# Shaping a minibinder for a bacterial protease-domain protein

The target was a bacterial putative ATP-dependent zinc protease domain-containing protein.

Target sequence: MASGERGRDLPSLGWKERVGLPAWGLALKALVDPVSALSTLAVERIERVGRLRDEEGRLRLVLRLEVPVGRGRQRVKQVYAFYRRRTRLGEGLGDCVVVRTALALGEQLWEGELALVPSRRQYFLHLGRADLVGRFRVDPARVYAHPLRRRAFQPSPLLPLPETDKAAG

Starting binder: MLKLLLEMKKELEKEVEKSKNKKKYEKDFDKFIKELDKIIEEIEINAPDEKDKKYQILIAKAIRLVNYIGYFIALND

Backbone model:
Amino acid sequence: MASGERGRDLPSLGWKERVGLPAWGLALKALVDPVSALSTLAVERIERVGRLRDEEGRLRLVLRLEVPVGRGRQRVKQVYAFYRRRTRLGEGLGDCVVVRTALALGEQLWEGELALVPSRRQYFLHLGRADLVGRFRVDPARVYAHPLRRRAFQPSPLLPLPETDKAAG
Amino acid sequence: MLKLLLEMKKELEKEVEKSKNKKKYEKDFDKFIKELDKIIEEIEINAPDEKDKKYQILIAKAIRLVNYIGYFIALND
Repeated sequence: MASGERGRDLPSLGWKERVGLPAWGLALKALVDPVSALSTLAVERIERVGRLRDEEGRLRLVLRLEVPVGRGRQRVKQVYAFYRRRTRLGEGLGDCVVVRTALALGEQLWEGELALVPSRRQYFLHLGRADLVGRFRVDPARVYAHPLRRRAFQPSPLLPLPETDKAAG
Repeated sequence: MLKLLLEMKKELEKEVEKSKNKKKYEKDFDKFIKELDKIIEEIEINAPDEKDKKYQILIAKAIRLVNYIGYFIALND
């Protein structure tokens, strides 16, 4: 196991950052939220639309999500995600659907889980401790310290394209 | 799921038309859309049964391609 992951060596995020969701074709402004255990995403609607096999070959329920991506004209984007489980965000709170998707921030790309919550006024995506610990430090004096990179578009183990034909390509 | 994929393709084409970099990446977008169309055609001709493993693999591949194109647009403004 690599021992190079130390707190002072981790990149520092501002209190808000731009986060890519490459498997959904989105980039959103995110609040960096170490108070919450899980990352959360505001959605306007969740709809069950069928089943498909994931990268591991397992048949999974597919959800259509309406994700708010702007203000003014009530802009939403429809995205499709695999259902993972339900969870509760705290005592007395209702159940939330959890989905798993690729997250990109600066030069990092990883698989995260997003608990889906009712709409918010702004910062529709919050990054919680599950996606921060061991990966980032937080600097409350900064904003947008890590612009998204084109590298997140490249085929990779975290961007689920079949590796059926990679000759000379 | 094919109906869903076709809806996603229609929305993607709208996003391409609205892209600030539409003209700059016109050849790339044309290539991506042609690749998507090939997958859709393969589904329609060779894997019409939604329960078929080949159908499910091809649908998932097409959805991933649609989303990669959308992300390409989002990154390049």

All structures and outcomes here came from computational prediction rather than measurement, and real binding may differ.

## Helices 1 and 3 against the target

Trial 1 combined L4F, Q56S and G70Q, and predicted binding was about level with the starting design, which remained the baseline. Binder L4 had touched target Y80, and the larger phenylalanine also reached V49 and R64. Binder Q70 leaned on target G25, but S56 lacked the glutamine's hydrogen bond to target R53. The pose shifted, and gains and losses may have cancelled.

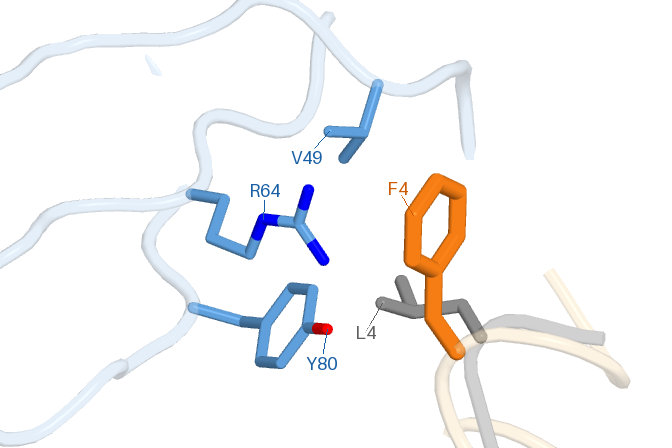
L4F beside target V49, R64 and Y80, with the old side chain gray, the new one orange and target residues blue. Throughout, dashed lines are the polar contacts of just the one model drawn; a bond that most other predictions lack is treated as absent in the text.

I'd call trial 2, L4A with N67I, a loss for predicted binding. The complex could not be placed reliably. Alanine shortened the side chain that had met target Y80, and isoleucine could not reproduce binder N67's hydrogen bond to the backbone of target A23. Either could have mattered.

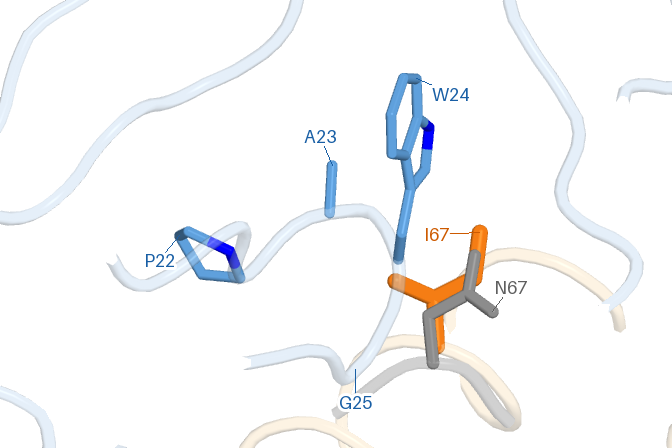
N67I near target P22, A23, W24 and G25.

With A60T and Y68Q in trial 3, the complex was predicted to form far more readily, and this became the baseline. Binder T60 only grazed target L52 and R53, much as alanine had grazed R53. Binder Y68 had rested against target F153, whereas glutamine just brushed F153, P155 and S156. These faint contacts did not explain so large a gain.

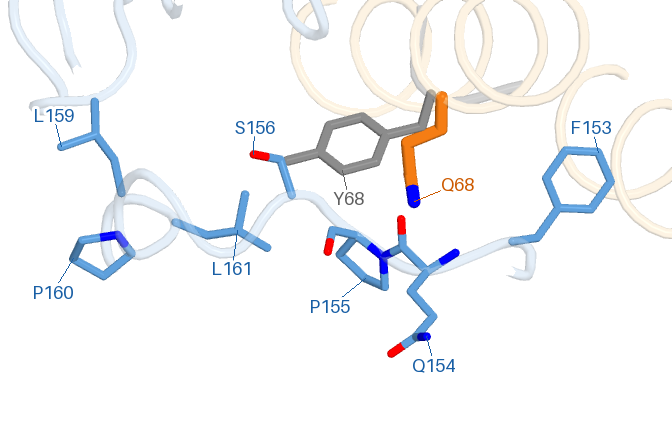
Y68Q near target F153, P155 and S156.

## Along the target's proline-rich loop

Trial 4, F32W with A74I, was a large predicted improvement and was carried forward. Binder residue 32 traded target F153 for P155, plausibly because an indole offers a broad face for a proline ring. Binder I74 kept alanine's contact with target L26, with more nonpolar surface. The pose also shifted: binder Q56 and T60 hydrogen-bonded to target R53, while binder E7 lost its salt bridge to target R64. Neither substitution could be credited alone.

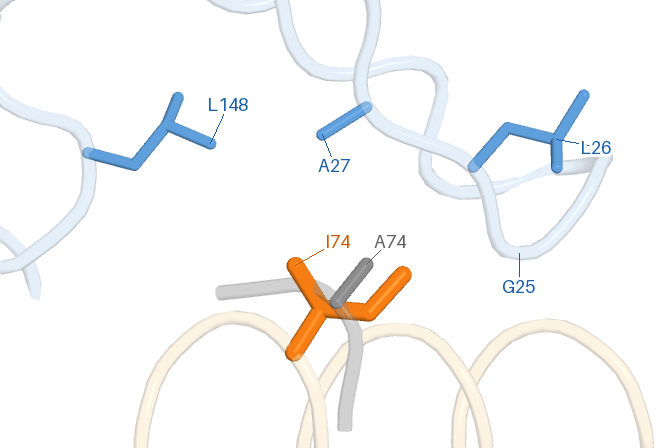
A74I near target G25, L26, A27 and L148.

I'd rate trial 5, R64K with G70A, neutral for predicted binding, so the baseline stood. Lysine preserved the salt bridge from binder R64 to target E55, while its other contact moved from P160 to L158. Binder A70 merely skimmed target G25. Either positive side chain seemed adequate at 64 here.

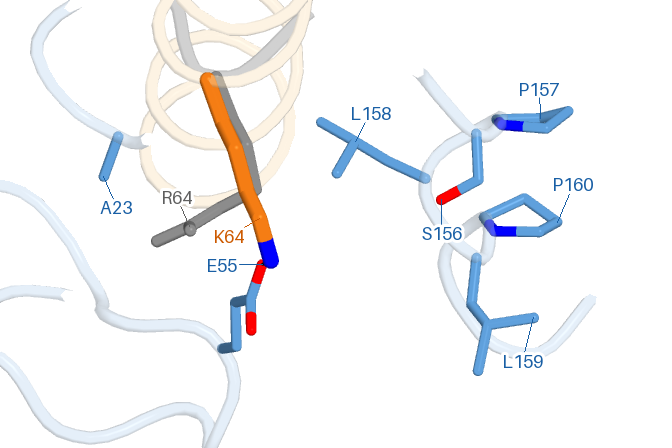
R64K near target E55, L158 and P160.

Given L4K, K53F and Q68N in trial 6, the binder was expected to associate far less readily, and no dependable pose emerged. In the baseline, binder L4 touched target Y80, binder K53 lay against target R53, and binder Q68 now hydrogen-bonded to the backbone of target S156. Asparagine may have been too short for that bond, though the other substitutions confounded this reading.

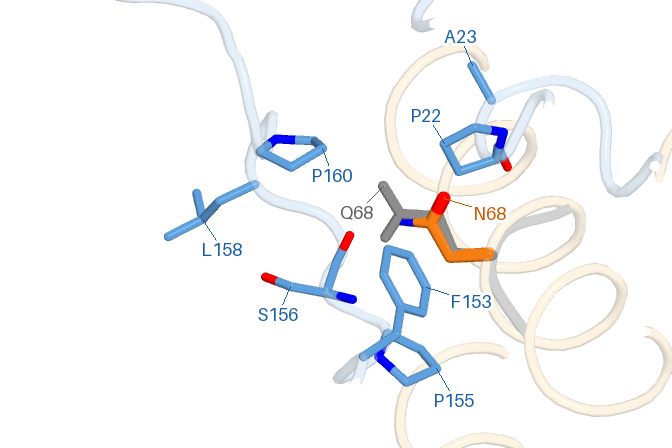
Q68N laid onto the earlier pose, near target F153, P155 and S156.

Trial 7 brought L4H, L65F and Q68L, a predicted improvement that became the baseline. Binder H4 kept the contact with target Y80 and added a hydrogen bond to it. Binder F65 covered target P155, S156 and P157, as leucine had. Binder L68 gave up the S156 hydrogen bond but added target P22 to F153 and P155, so a nonpolar side chain appeared to suit this cluster of rings. Binder M1 also gained target V49 and Y80.

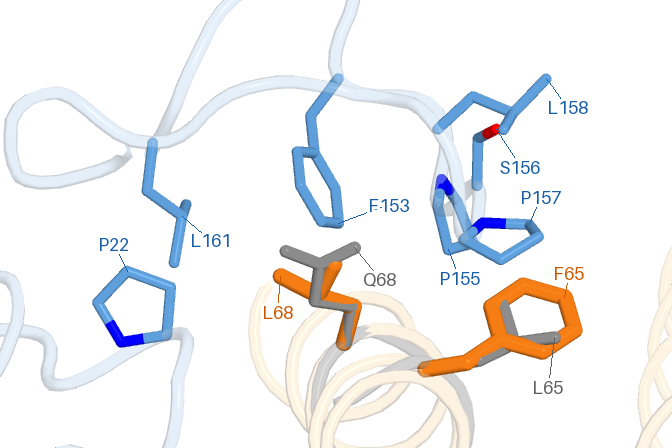
Q68L and L65F near target P22, F153, P155, S156 and P157.

## The patches around target A23 and R53

I'd call trial 8, N67L with I74L, a heavy loss for predicted binding. The binder's position became uncertain. Leucine at 74 was a modest change of shape beside target L26, but at 67 it removed the amide that bonded to the target's A23 backbone. I suspected the latter, since covering a backbone polar group without a partner is costly.

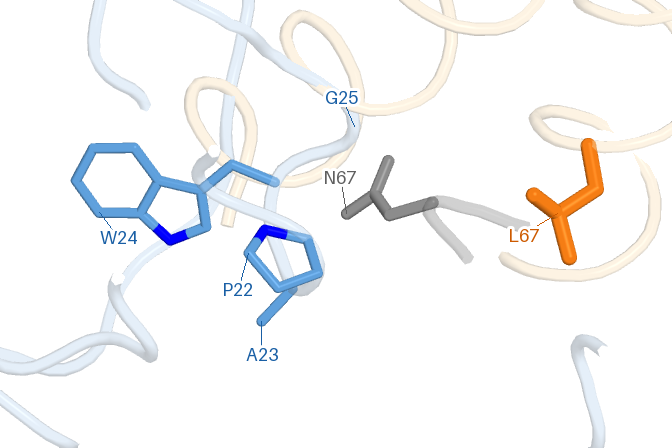
N67L laid onto the earlier pose, near target P22, A23, W24 and G25.

With E35F and Q56Y in trial 9, the modelled complex formed far less readily and had no trustworthy arrangement. Binder E35 had only brushed target P157, whereas binder Q56 had contacted target L52 and hydrogen-bonded to R53. Serine at 56 had been tolerated in trial 1, so aromatic bulk at either site seemed likelier trouble than losing that bond.

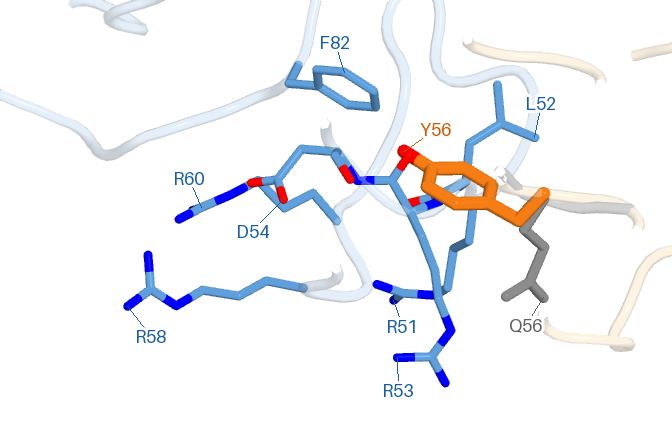
Q56Y laid onto the earlier pose, near target L52, R53 and F82.

Trial 10, I59Y with N67L, was a steep predicted regression, again without a reliable pose. Tyrosine may have crowded the spot where binder I59 met target L52, and leucine once more removed the bond to target A23.

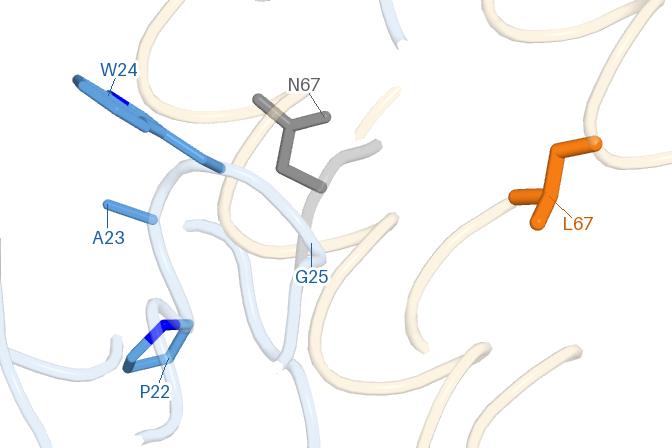
N67L overlaid on the earlier pose, beside target A23 and W24.

## The face of helix 3 and its neighbors

I'd judge trial 11, L68Y with Y71Q, much poorer for predicted binding. The binder could not be docked convincingly. Binder Y71 had spanned target G20, L21, P22, L26 and F153, a surface glutamine would struggle to cover. Replacing L68 also restored the starting tyrosine beside target P22 and F153, perhaps too bulky there.

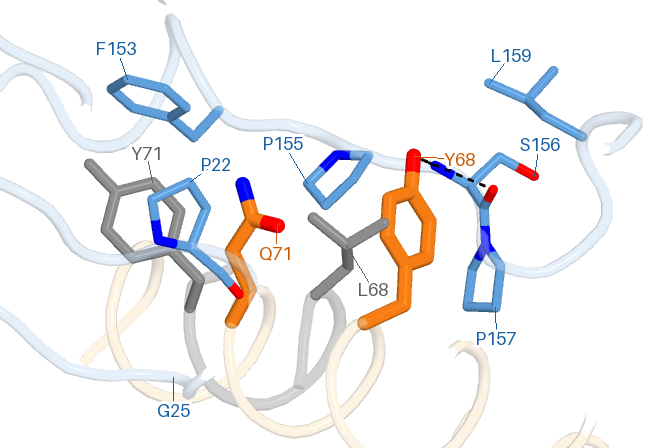
Y71Q and L68Y near target P22, G25, F153 and P155.

Given I59P and Y71Q in trial 12, the complex was expected to form far less readily. Binder Q71 hydrogen-bonded to the backbone of target G25 and touched L26 and K77, but abandoned G20, L21, P22 and F153. Binder P59 scarcely reached target L52, and proline tends to disrupt helices. Binder H4 also lost its bond to target Y80. New polar contacts apparently did not repay these losses.

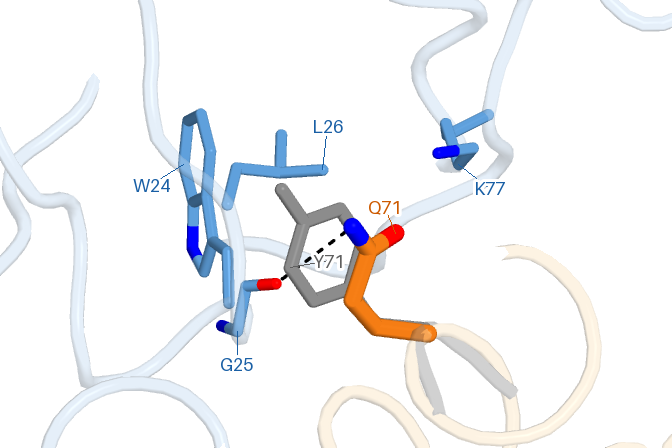
Y71Q near target G25, L26 and K77, with the old binder laid onto the new pose.

Trial 13, I39Y, K53W and I59M, was a large predicted step back. The pose shifted, with binder W53 lying against target V49, G50 and V62, where lysine had met R53. Binder residues 39 and 59 lost their steady hold on target P157 and L52, respectively. The tryptophan may have found a new patch at the expense of the established fit.

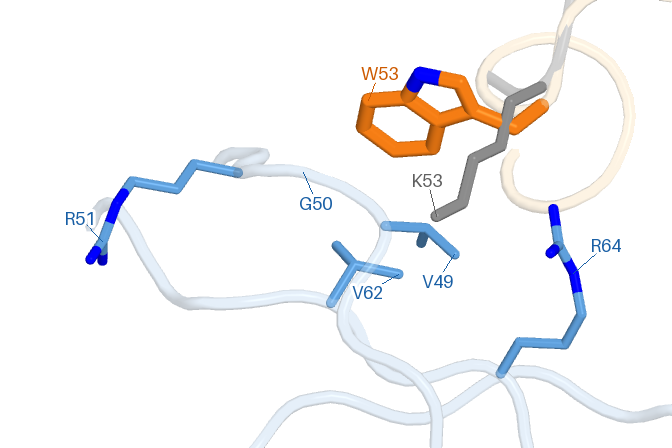
K53W near target V49, G50 and V62, with the old binder laid onto the new pose.

I'd call trial 14, I39D, N67Y and L68I, a severe loss for predicted binding. No pose was credible. Aspartate put a charge where the binder had touched target P157, tyrosine replaced the amide facing target A23, and isoleucine moved the branch point beside target P22 and F153. Blame could not be apportioned.

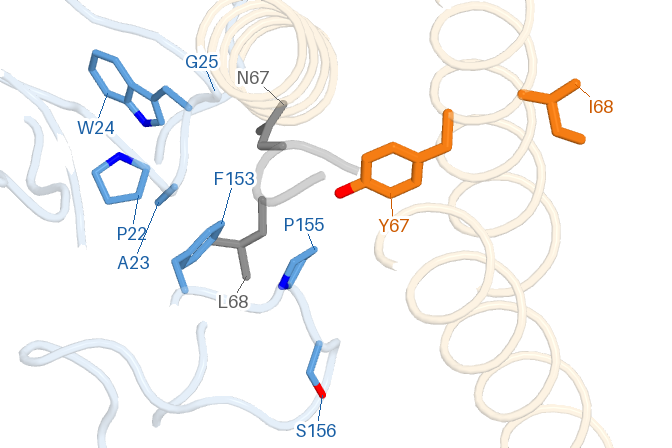
L68I and N67Y laid onto the earlier pose, near target P22, A23, W24 and F153.

## The binder's ends and the adjoining loop contacts

With M1W and L75F in trial 15, the complex was predicted to form less readily. Binder W1 kept methionine's contacts with target V49, L52, V62 and Y80, adding G50 and a backbone hydrogen bond to R51. Binder F75 kept target L148 but traded R150 and F153 for R149 and R151. Leaving F153 may have outweighed the tryptophan's wider reach.

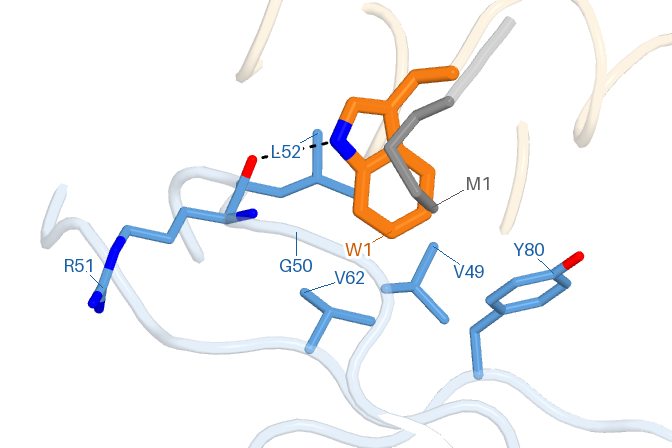
M1W near target V49, G50, R51, L52, V62 and Y80.

Trial 16, M1Y, W32F and I74W, was a large predicted regression. Binder Y1 hydrogen-bonded to the backbone of target V49 but lost V62 and Y80, while binder F32 still met target P155. Binder W74 left target L26 for R18, A27 and L148. Binder M8 and Y71 also lost target Y80 and L21, respectively, suggesting that the larger rings disturbed neighboring packing.

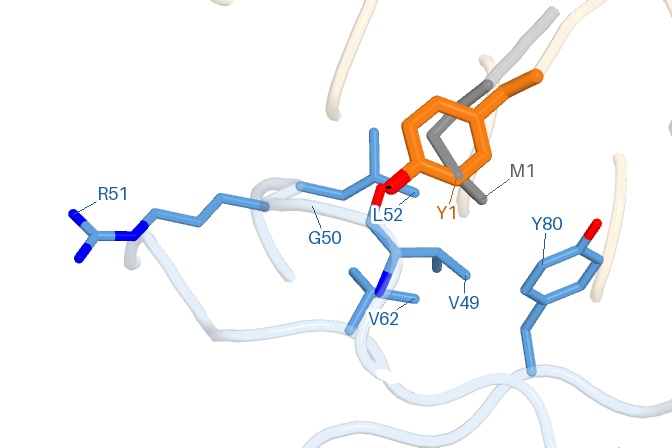
M1Y near target V49, L52, V62 and Y80.

I'd rate trial 17, R64K, F65L and L75D, far weaker in predicted binding. Binder K64 kept the salt bridge to target E55 and the backbone bond to L159, but lost that to P157. Binder L65 touched the same residues as phenylalanine. Binder D75 exchanged nonpolar contact with target L148 and F153 for backbone hydrogen bonds to R149 and R150. Since K64 and L65 had been tolerated earlier, I suspected the aspartate.

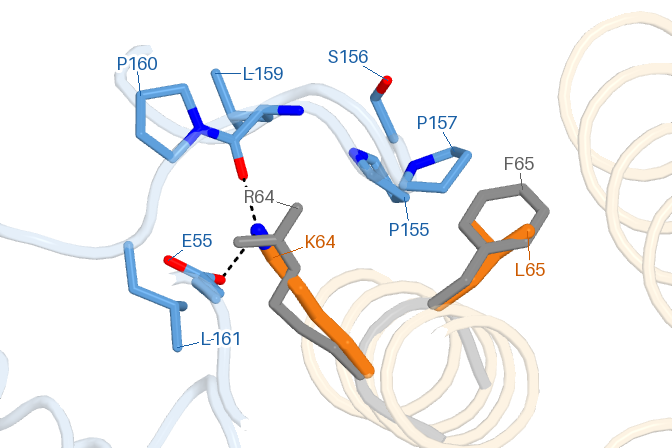
R64K and F65L near target E55, P155, P157 and L159.

## What the target wants

The best design was that of trial 7, carrying L4H, F32W, A60T, L65F, Y68L and A74I. It had a confidently modelled interface and far better predicted binding than the start.

Final binder: MLKHLLEMKKELEKEVEKSKNKKKYEKDFDKWIKELDKIIEEIEINAPDEKDKKYQILITKAIRFVNLIGYFIILND

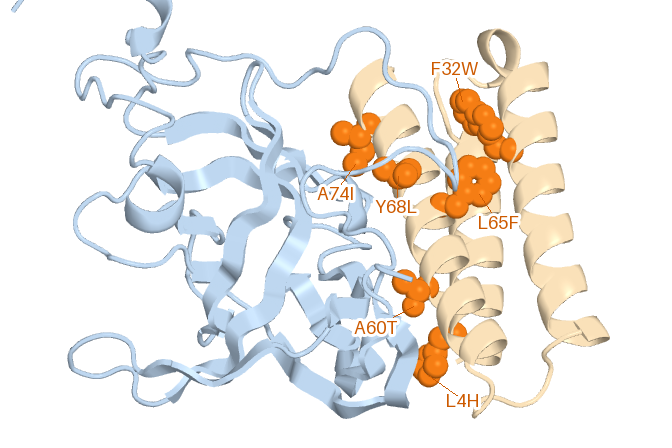
The whole final complex, with the target pale blue, the binder pale orange and side chains that differ from the start as orange spheres.

Every trial changed several positions, so individual preferences remained inferences. The predictions favored a largely nonpolar face on helix 3, with binder L68, Y71 and F72 around target F153, and medium aliphatic side chains at 59, 74 and 75 against target L52, L26 and L148. Binder W32, I39 and F65 covered the target's P155–P157 stretch, while binder M1, H4 and M8 gathered around target Y80.

The favored polar groups had specific partners: binder N67 with the target's A23 backbone, binder Q56 and T60 with target R53, and a positive side chain at binder 64 with target E55. The predictions argued against replacing binder N67, Y71 or I59, putting charges at 4, 39 or 75, and adding aromatic bulk at 1, 53, 56, 74 or 75, even where it brought new contacts.